Designing a minibinder against bacterial holo-[acyl-carrier-protein] synthase

A surface that mixes oily and charged side chains asks two things of a binder: cover the nonpolar groups, and leave the charges with a partner or access to water. The largely helical site on bacterial holo-[acyl-carrier-protein] synthase poses this problem, with isoleucine, leucine and tyrosine lying among arginines and glutamates.

Target sequence: MEITGLGSAIVECPRIGKMIQQYGEIFLIRVYREKELVFCQRRTRALEFFSSFWAAKEAVLNCLGFSGPGVSRTQVEIIMDRQGRPLVQLHGSAKLAAKKLGIADFMISLASCRTHATATVISLPGKAVSSRNRD

Starting binder, 88 residues: MSKKSKKEKEKERKKFLKEFLKKLSEVPEEEVDKFREKIKEAMEKLGIDIGISDEDEKNLDIDEEKLEELKEMFEEYKEKLEEKIKNR

In silico complex, binder last:
Amino acid sequence: MEITGLGSAIVECPRIGKMIQQYGEIFLIRVYREKELVFCQRRTRALEFFSSFWAAKEAVLNCLGFSGPGVSRTQVEIIMDRQGRPLVQLHGSAKLAAKKLGIADFMISLASCRTHATATVISLPGKAVSSRNRD
Amino acid sequence: MSKKSKKEKEKERKKFLKEFLKKLSEVPEEEVDKFREKIKEAMEKLGIDIGISDEDEKNLDIDEEKLEELKEMFEEYKEKLEEKIKNR
């Protein structure tokens, strides 16, 4: 199995909490998609989930080399399956960037406690990508 | 930490978000995307960055005037979105 990239991110949960306190739904709508908001809001430890999804989005964007001003975090969607395992779905320009890089899938791991949330992402190639990553 | 004040603020935020998400589910995804883009443009115009890093910690103390202007623009965009729901 060949990996095409690795991304990681860590965030302090209180910093996410301050953004939510300060900007409210403006922050939430800017960062999270509707299904992510429903999922995180229903959790007993909602702030940890909001924070881990933030870290996951950052890790995926880092893996894509898609950092910079104007990057939309809603283009990376975190989906929790029935077993509680995180999956990544890309939208918009992030999806196009992944296709251009020959990335077909991601493997992601999330962890959190009351103070920090982390994410680690490995990108995986598709069938048609044999000569890859131009950069 | 006070159970009353922290729990009360969280309860209010959850109730508000739940009602807003219900409204968003009543419009096409394209309209939600346009709404998000307007919010993004407003934040860029006001110089508000939502990045979270060590430098961002020092920038969390945003100008109160800019924050109030953003909130006013957000409410205006939200009202326009609600009008599209009613006119549907």

Every structure and effect on binding described here is computed rather than measured. Substitutions are always in the binder, and each variant is compared with the reference, the best design up to that point.

1. When L21T is introduced into the starting design, predicted binding is greatly weakened. In helix 1, binder L21 rests against target E34 and L37; with threonine, the complex cannot be modelled reliably. The shorter, polar side chain probably covers this patch poorly. Leucine stays.

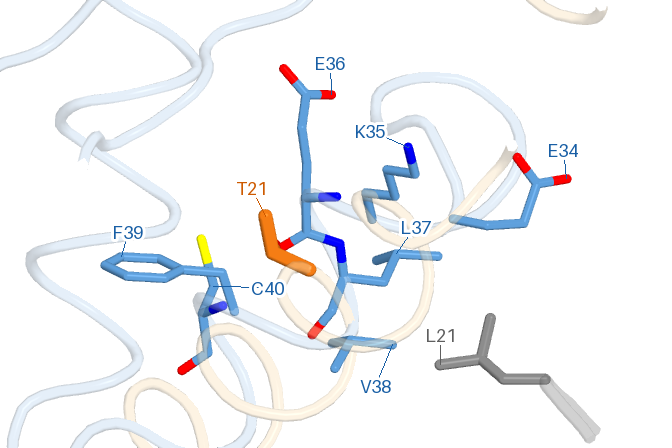
L21T is overlaid on the reference pose near target E34, L37 and V38, with the old side chain gray, the new one orange and target residues blue. These views use one predicted model apiece and draw its polar contacts as dashes; the description keeps to bonds found in a majority of the models.

2. Predicted affinity for F20H is severely compromised. Binder F20, also in helix 1, lies against target I29, whereas the variant has no dependable placement. Histidine keeps a ring, but its polar nitrogens likely make it a poor neighbor for isoleucine. The reference stands.

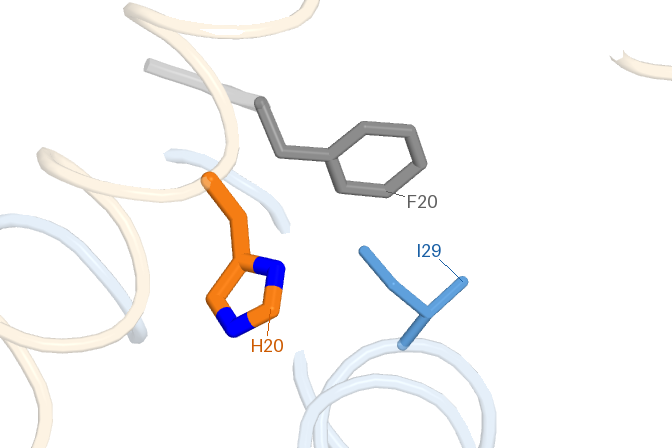
F20H is overlaid on the reference pose beside target I29.

3. K40G yields a binder predicted to be about equivalent to the reference. In helix 2, binder K40 contacts target R30 and hydrogen-bonds to the backbone of target G70. Glycine only grazes R30, so these interactions seem to add little net benefit. Lysine is retained.

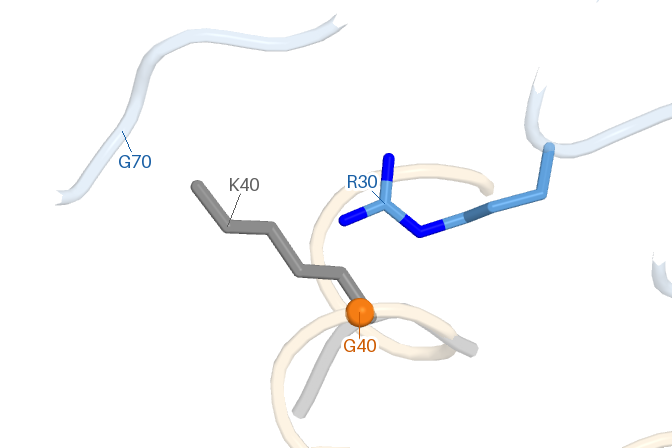
K40G is shown with target R30 and G70.

4. With I52G, modelled binding is improved. This loop isoleucine contacts target V11, R15, I16, M19 and W54, while glycine just brushes target W54, E58 and R73. Elsewhere, binder L17 gains contact with target L37. Losing so much packing does not explain an improvement, though a more flexible loop may let the helices settle better. This variant becomes the reference.

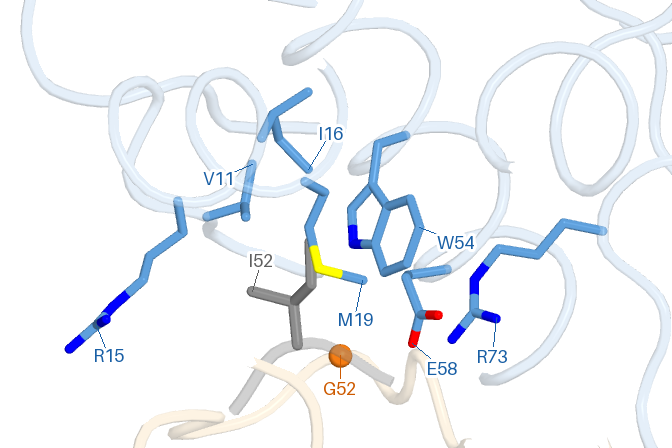
I52G is shown among target V11, R15, I16, M19, W54, E58 and R73.

5. Expected affinity for L70F is sharply reduced. In helix 4, binder L70 nestles against target Y23 and I26, and no trustworthy complex emerges with phenylalanine. Both side chains are nonpolar, which suggests a problem of size or shape. Leucine stays.

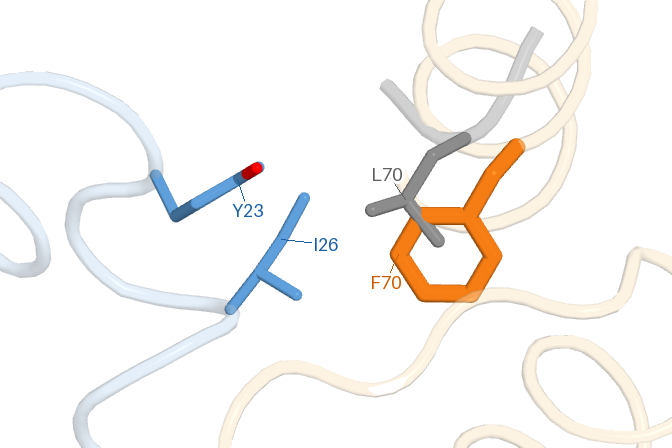
L70F is shown with target Y23 and I26.

6. R36L yields a far looser binder in the prediction. From helix 2, binder R36 hydrogen-bonds to the backbone of target I29 and Y32, forms a salt bridge with target E34 and contacts target T74, despite the nearby positive charge of target R33. Leucine lacks arginine's reach and hydrogen-bond donors, which may be why the variant's placement is uncertain. Arginine stays.

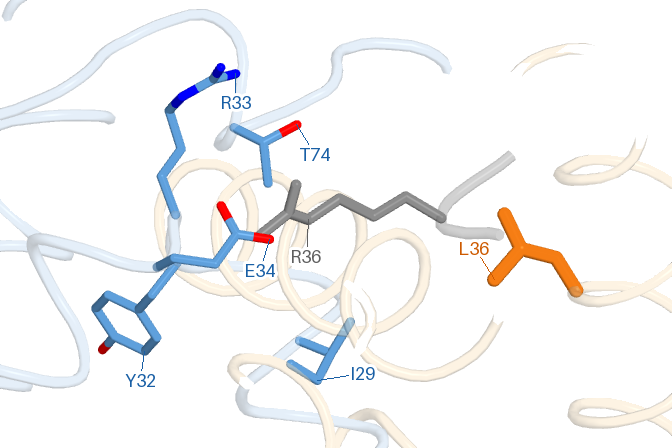
R36L is overlaid on the reference pose with target I29, Y32, R33, E34 and T74.

7. When L60I is introduced, computed binding is essentially unchanged. This helix 3 position trades contact with target R15 for target K18. Binder R36 also loses its bonds to target Y32 and E34, a hint that those two alone do not account for the arginine's value. The substitution is not kept.

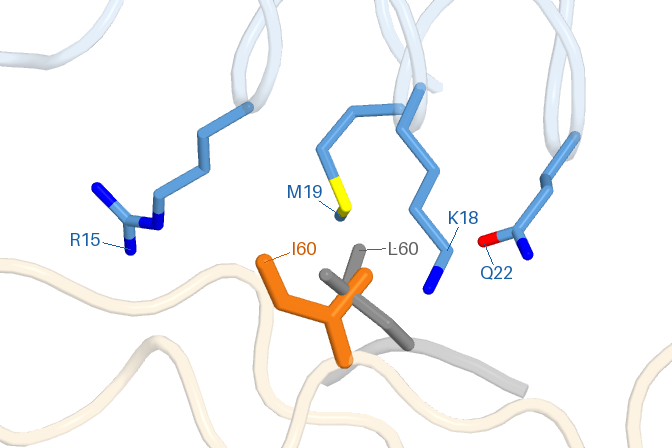
L60I is shown with target R15, K18, M19 and Q22.

8. Predicted affinity for L70I is compromised, though less than for L70F. Isoleucine keeps the contact with target I26 but loses target Y23. It has the same atoms as leucine and branches closer to the backbone, so shape appears to matter here. The reference is unchanged.

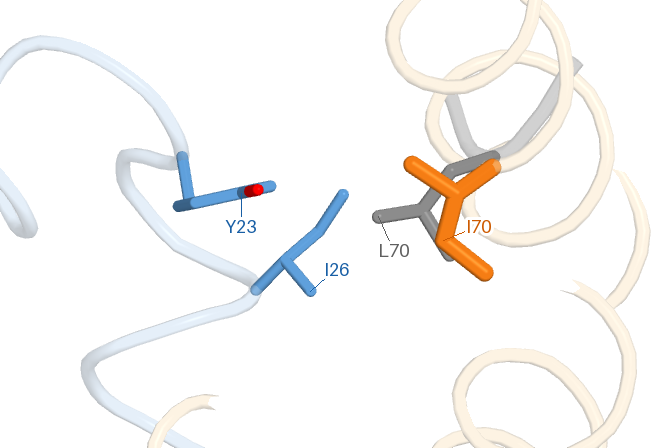
L70I is shown with target Y23 and I26.

9. F35Y is expected to yield a much looser binder. Binder F35, in helix 2, sits against target I29, and the tyrosine variant cannot be positioned with certainty. The added hydroxyl may land where it has neither room nor a hydrogen-bond partner. Phenylalanine stays.

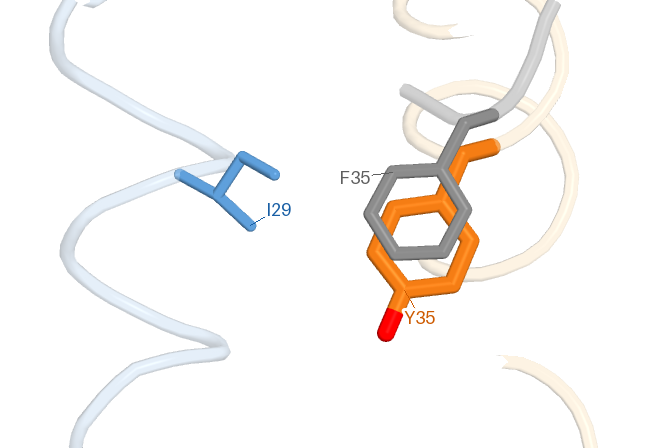
F35Y is shown beside target I29.

10. When F16N enters the reference, predicted binding is improved. In helix 1, the phenylalanine lies against target E25, which asparagine hardly reaches, and binder R36 gains packing against target I29. Possibly the glutamate is better off without a large oily ring beside it. F16N is carried forward with I52G.

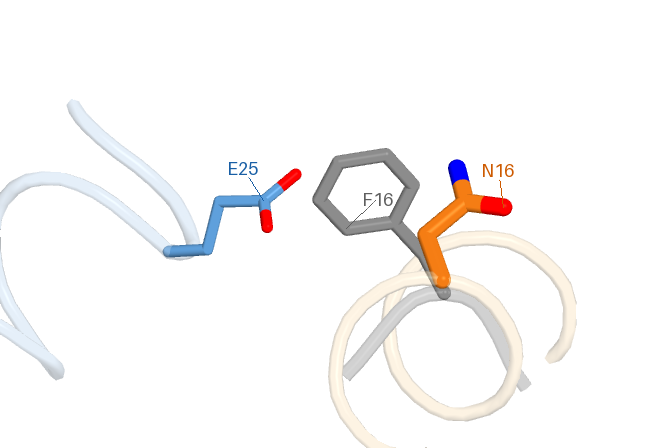
F16N is shown beside target E25.

11. Modelled affinity for R36E is severely compromised. Arginine bonds to the backbone of target I29 and Y32 and pairs with target E34; glutamate gives no reliable bound structure. It cannot donate those hydrogen bonds and would probably repel E34. Arginine is retained.

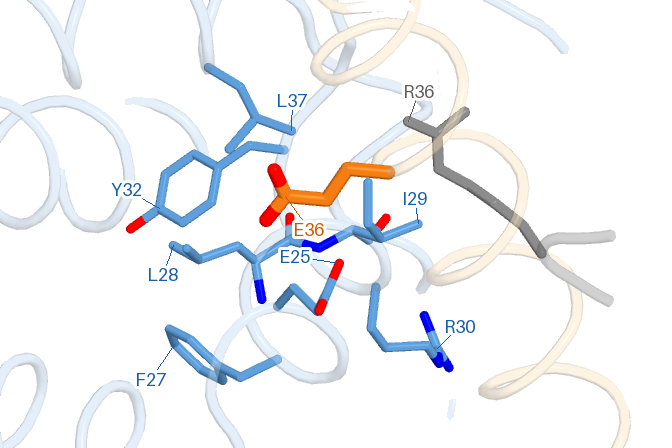
R36E is overlaid on the reference pose near target I29, R30 and Y32.

12. L70Y yields a far looser predicted binder. Leucine's fit against target Y23 and I26 gives way to an uncertain arrangement. As with phenylalanine, a rigid ring seems ill suited to this space, and the hydroxyl offers no rescue. The reference stands.

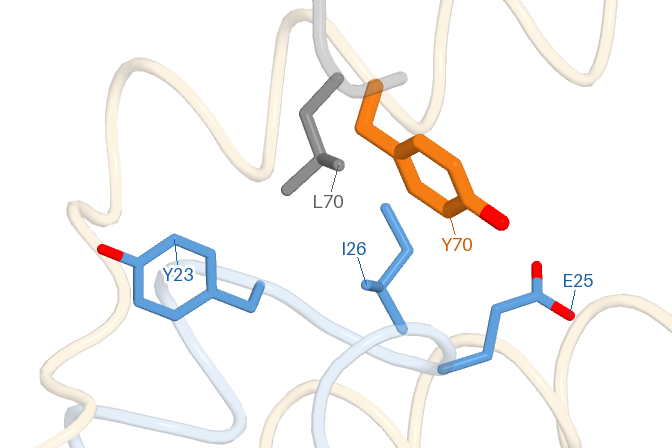
L70Y is overlaid on the reference pose with target Y23, E25 and I26.

13. When N16K, R36Y and K71W are introduced together, computed binding is greatly weakened. In the reference, binder N16 and K71 (helix 4) only skim target E25 and I26, respectively, while binder R36 holds its polar network. The variant has no credible bound model. Earlier results make the loss of arginine the likeliest cause, but no substitution is isolated. The set is discarded.

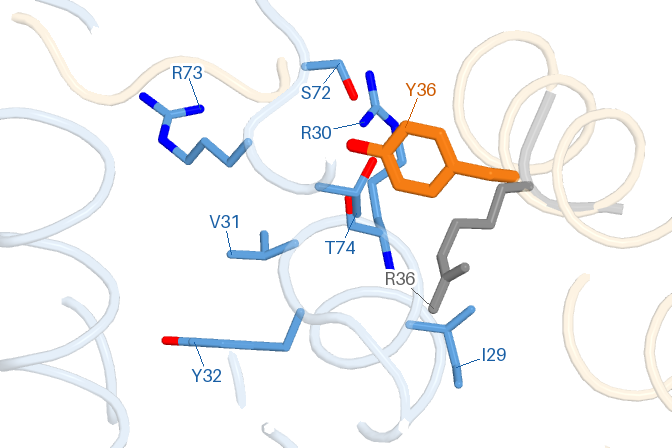
R36Y is overlaid on the reference pose near target I29, Y32 and T74.

14. Predicted affinity for K40G, now in the newer reference, is essentially unaltered. Here lysine leans on target R30 without the earlier backbone hydrogen bond, and glycine leaves only marginal contact. The side chain again looks dispensable, but the reference keeps it.

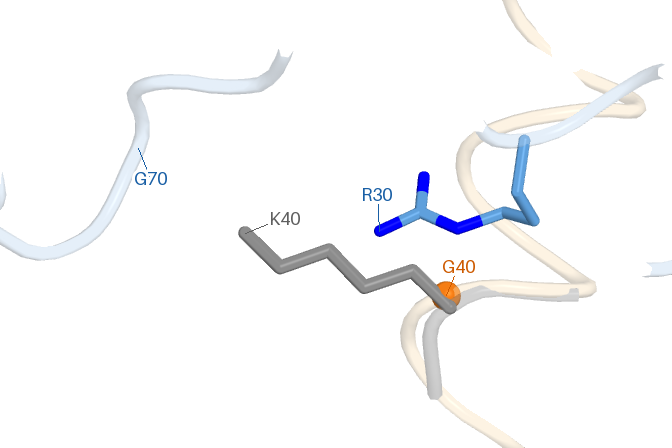
K40G is shown with target R30 and G70.

15. N16K, F20L and V32R together yield a binder predicted to be tighter. Binder K16 contacts target E25 more fully than asparagine does, bringing a complementary charge, although no salt bridge is modelled. Binder L20 preserves nonpolar contact with target I29, and binder R32 in helix 2, like the valine it replaces, scarcely meets target E34. Binder R13, L17 and L60 gain contacts with target G24, E25 and M19, respectively, while binder R36 loses its packing with target I29 and its hydrogen bond to target Y32. No single substitution can take the credit, and all three enter the reference.

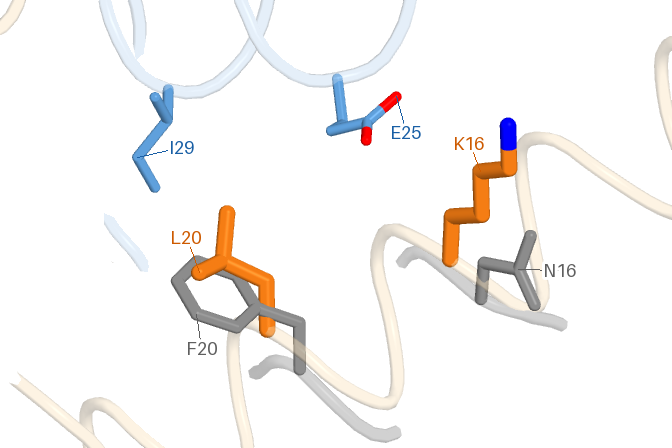
F20L and N16K are shown with target E25 and I29.

16. With R13K, expected binding is left essentially unchanged. In helix 1, arginine contacts target I20, G24 and L28, whereas lysine just grazes target I20 and Q21. Binder K16 and L17 lose target E25, and binder L24 loses target I29. In exchange, binder I39 reaches target I29 and binder K78 forms a salt bridge with target E25, though binder E75 brings a like charge near that glutamate. These shifts may roughly cancel. Arginine stays.

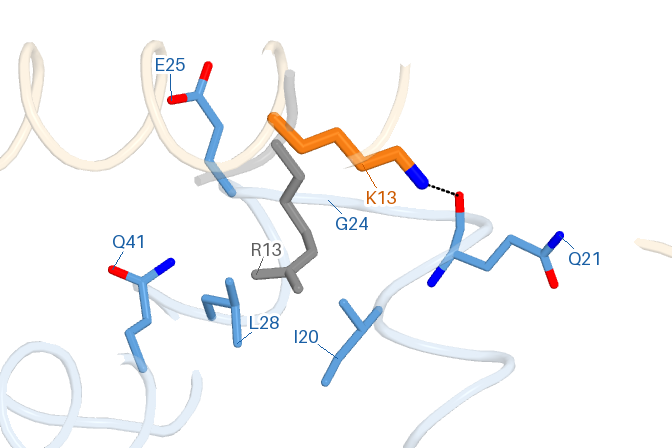
R13K is shown with target I20, Q21, G24, E25, L28 and Q41.

The best design is variant 15, which is predicted to bind far better than the start and differs from it by F16K, F20L, V32R and I52G.

Final sequence: MSKKSKKEKEKERKKKLKELLKKLSEVPEEERDKFREKIKEAMEKLGIDIGGSDEDEKNLDIDEEKLEELKEMFEEYKEKLEEKIKNR

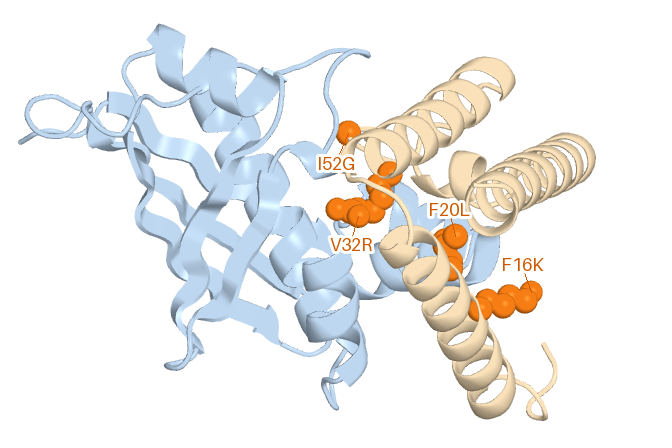
The final complex is shown with the target pale blue, the binder pale orange and side chains that differ from the start as orange spheres.

For this target, the predictions favor well-fitted nonpolar side chains around a key arginine. They favor leucine at binder position 21, against target E34 and L37, and leucine at binder position 70, against target Y23 and I26. Near target I29, binder position 20 accepts phenylalanine or, in the combination tested, leucine, and binder position 35 prefers phenylalanine to tyrosine. Binder position 36 favors arginine, beside target E34 and T74.

Other binder positions allow more freedom. Glycine is preferred to isoleucine at loop position 52, and a polar residue to phenylalanine at 16, facing target E25, while R13K, K40G and L60I make little difference. The predictions argue against polar groups at binder positions 20, 21 and 35, rings or branching near the backbone at 70, and a nonpolar or acidic replacement for the arginine at 36.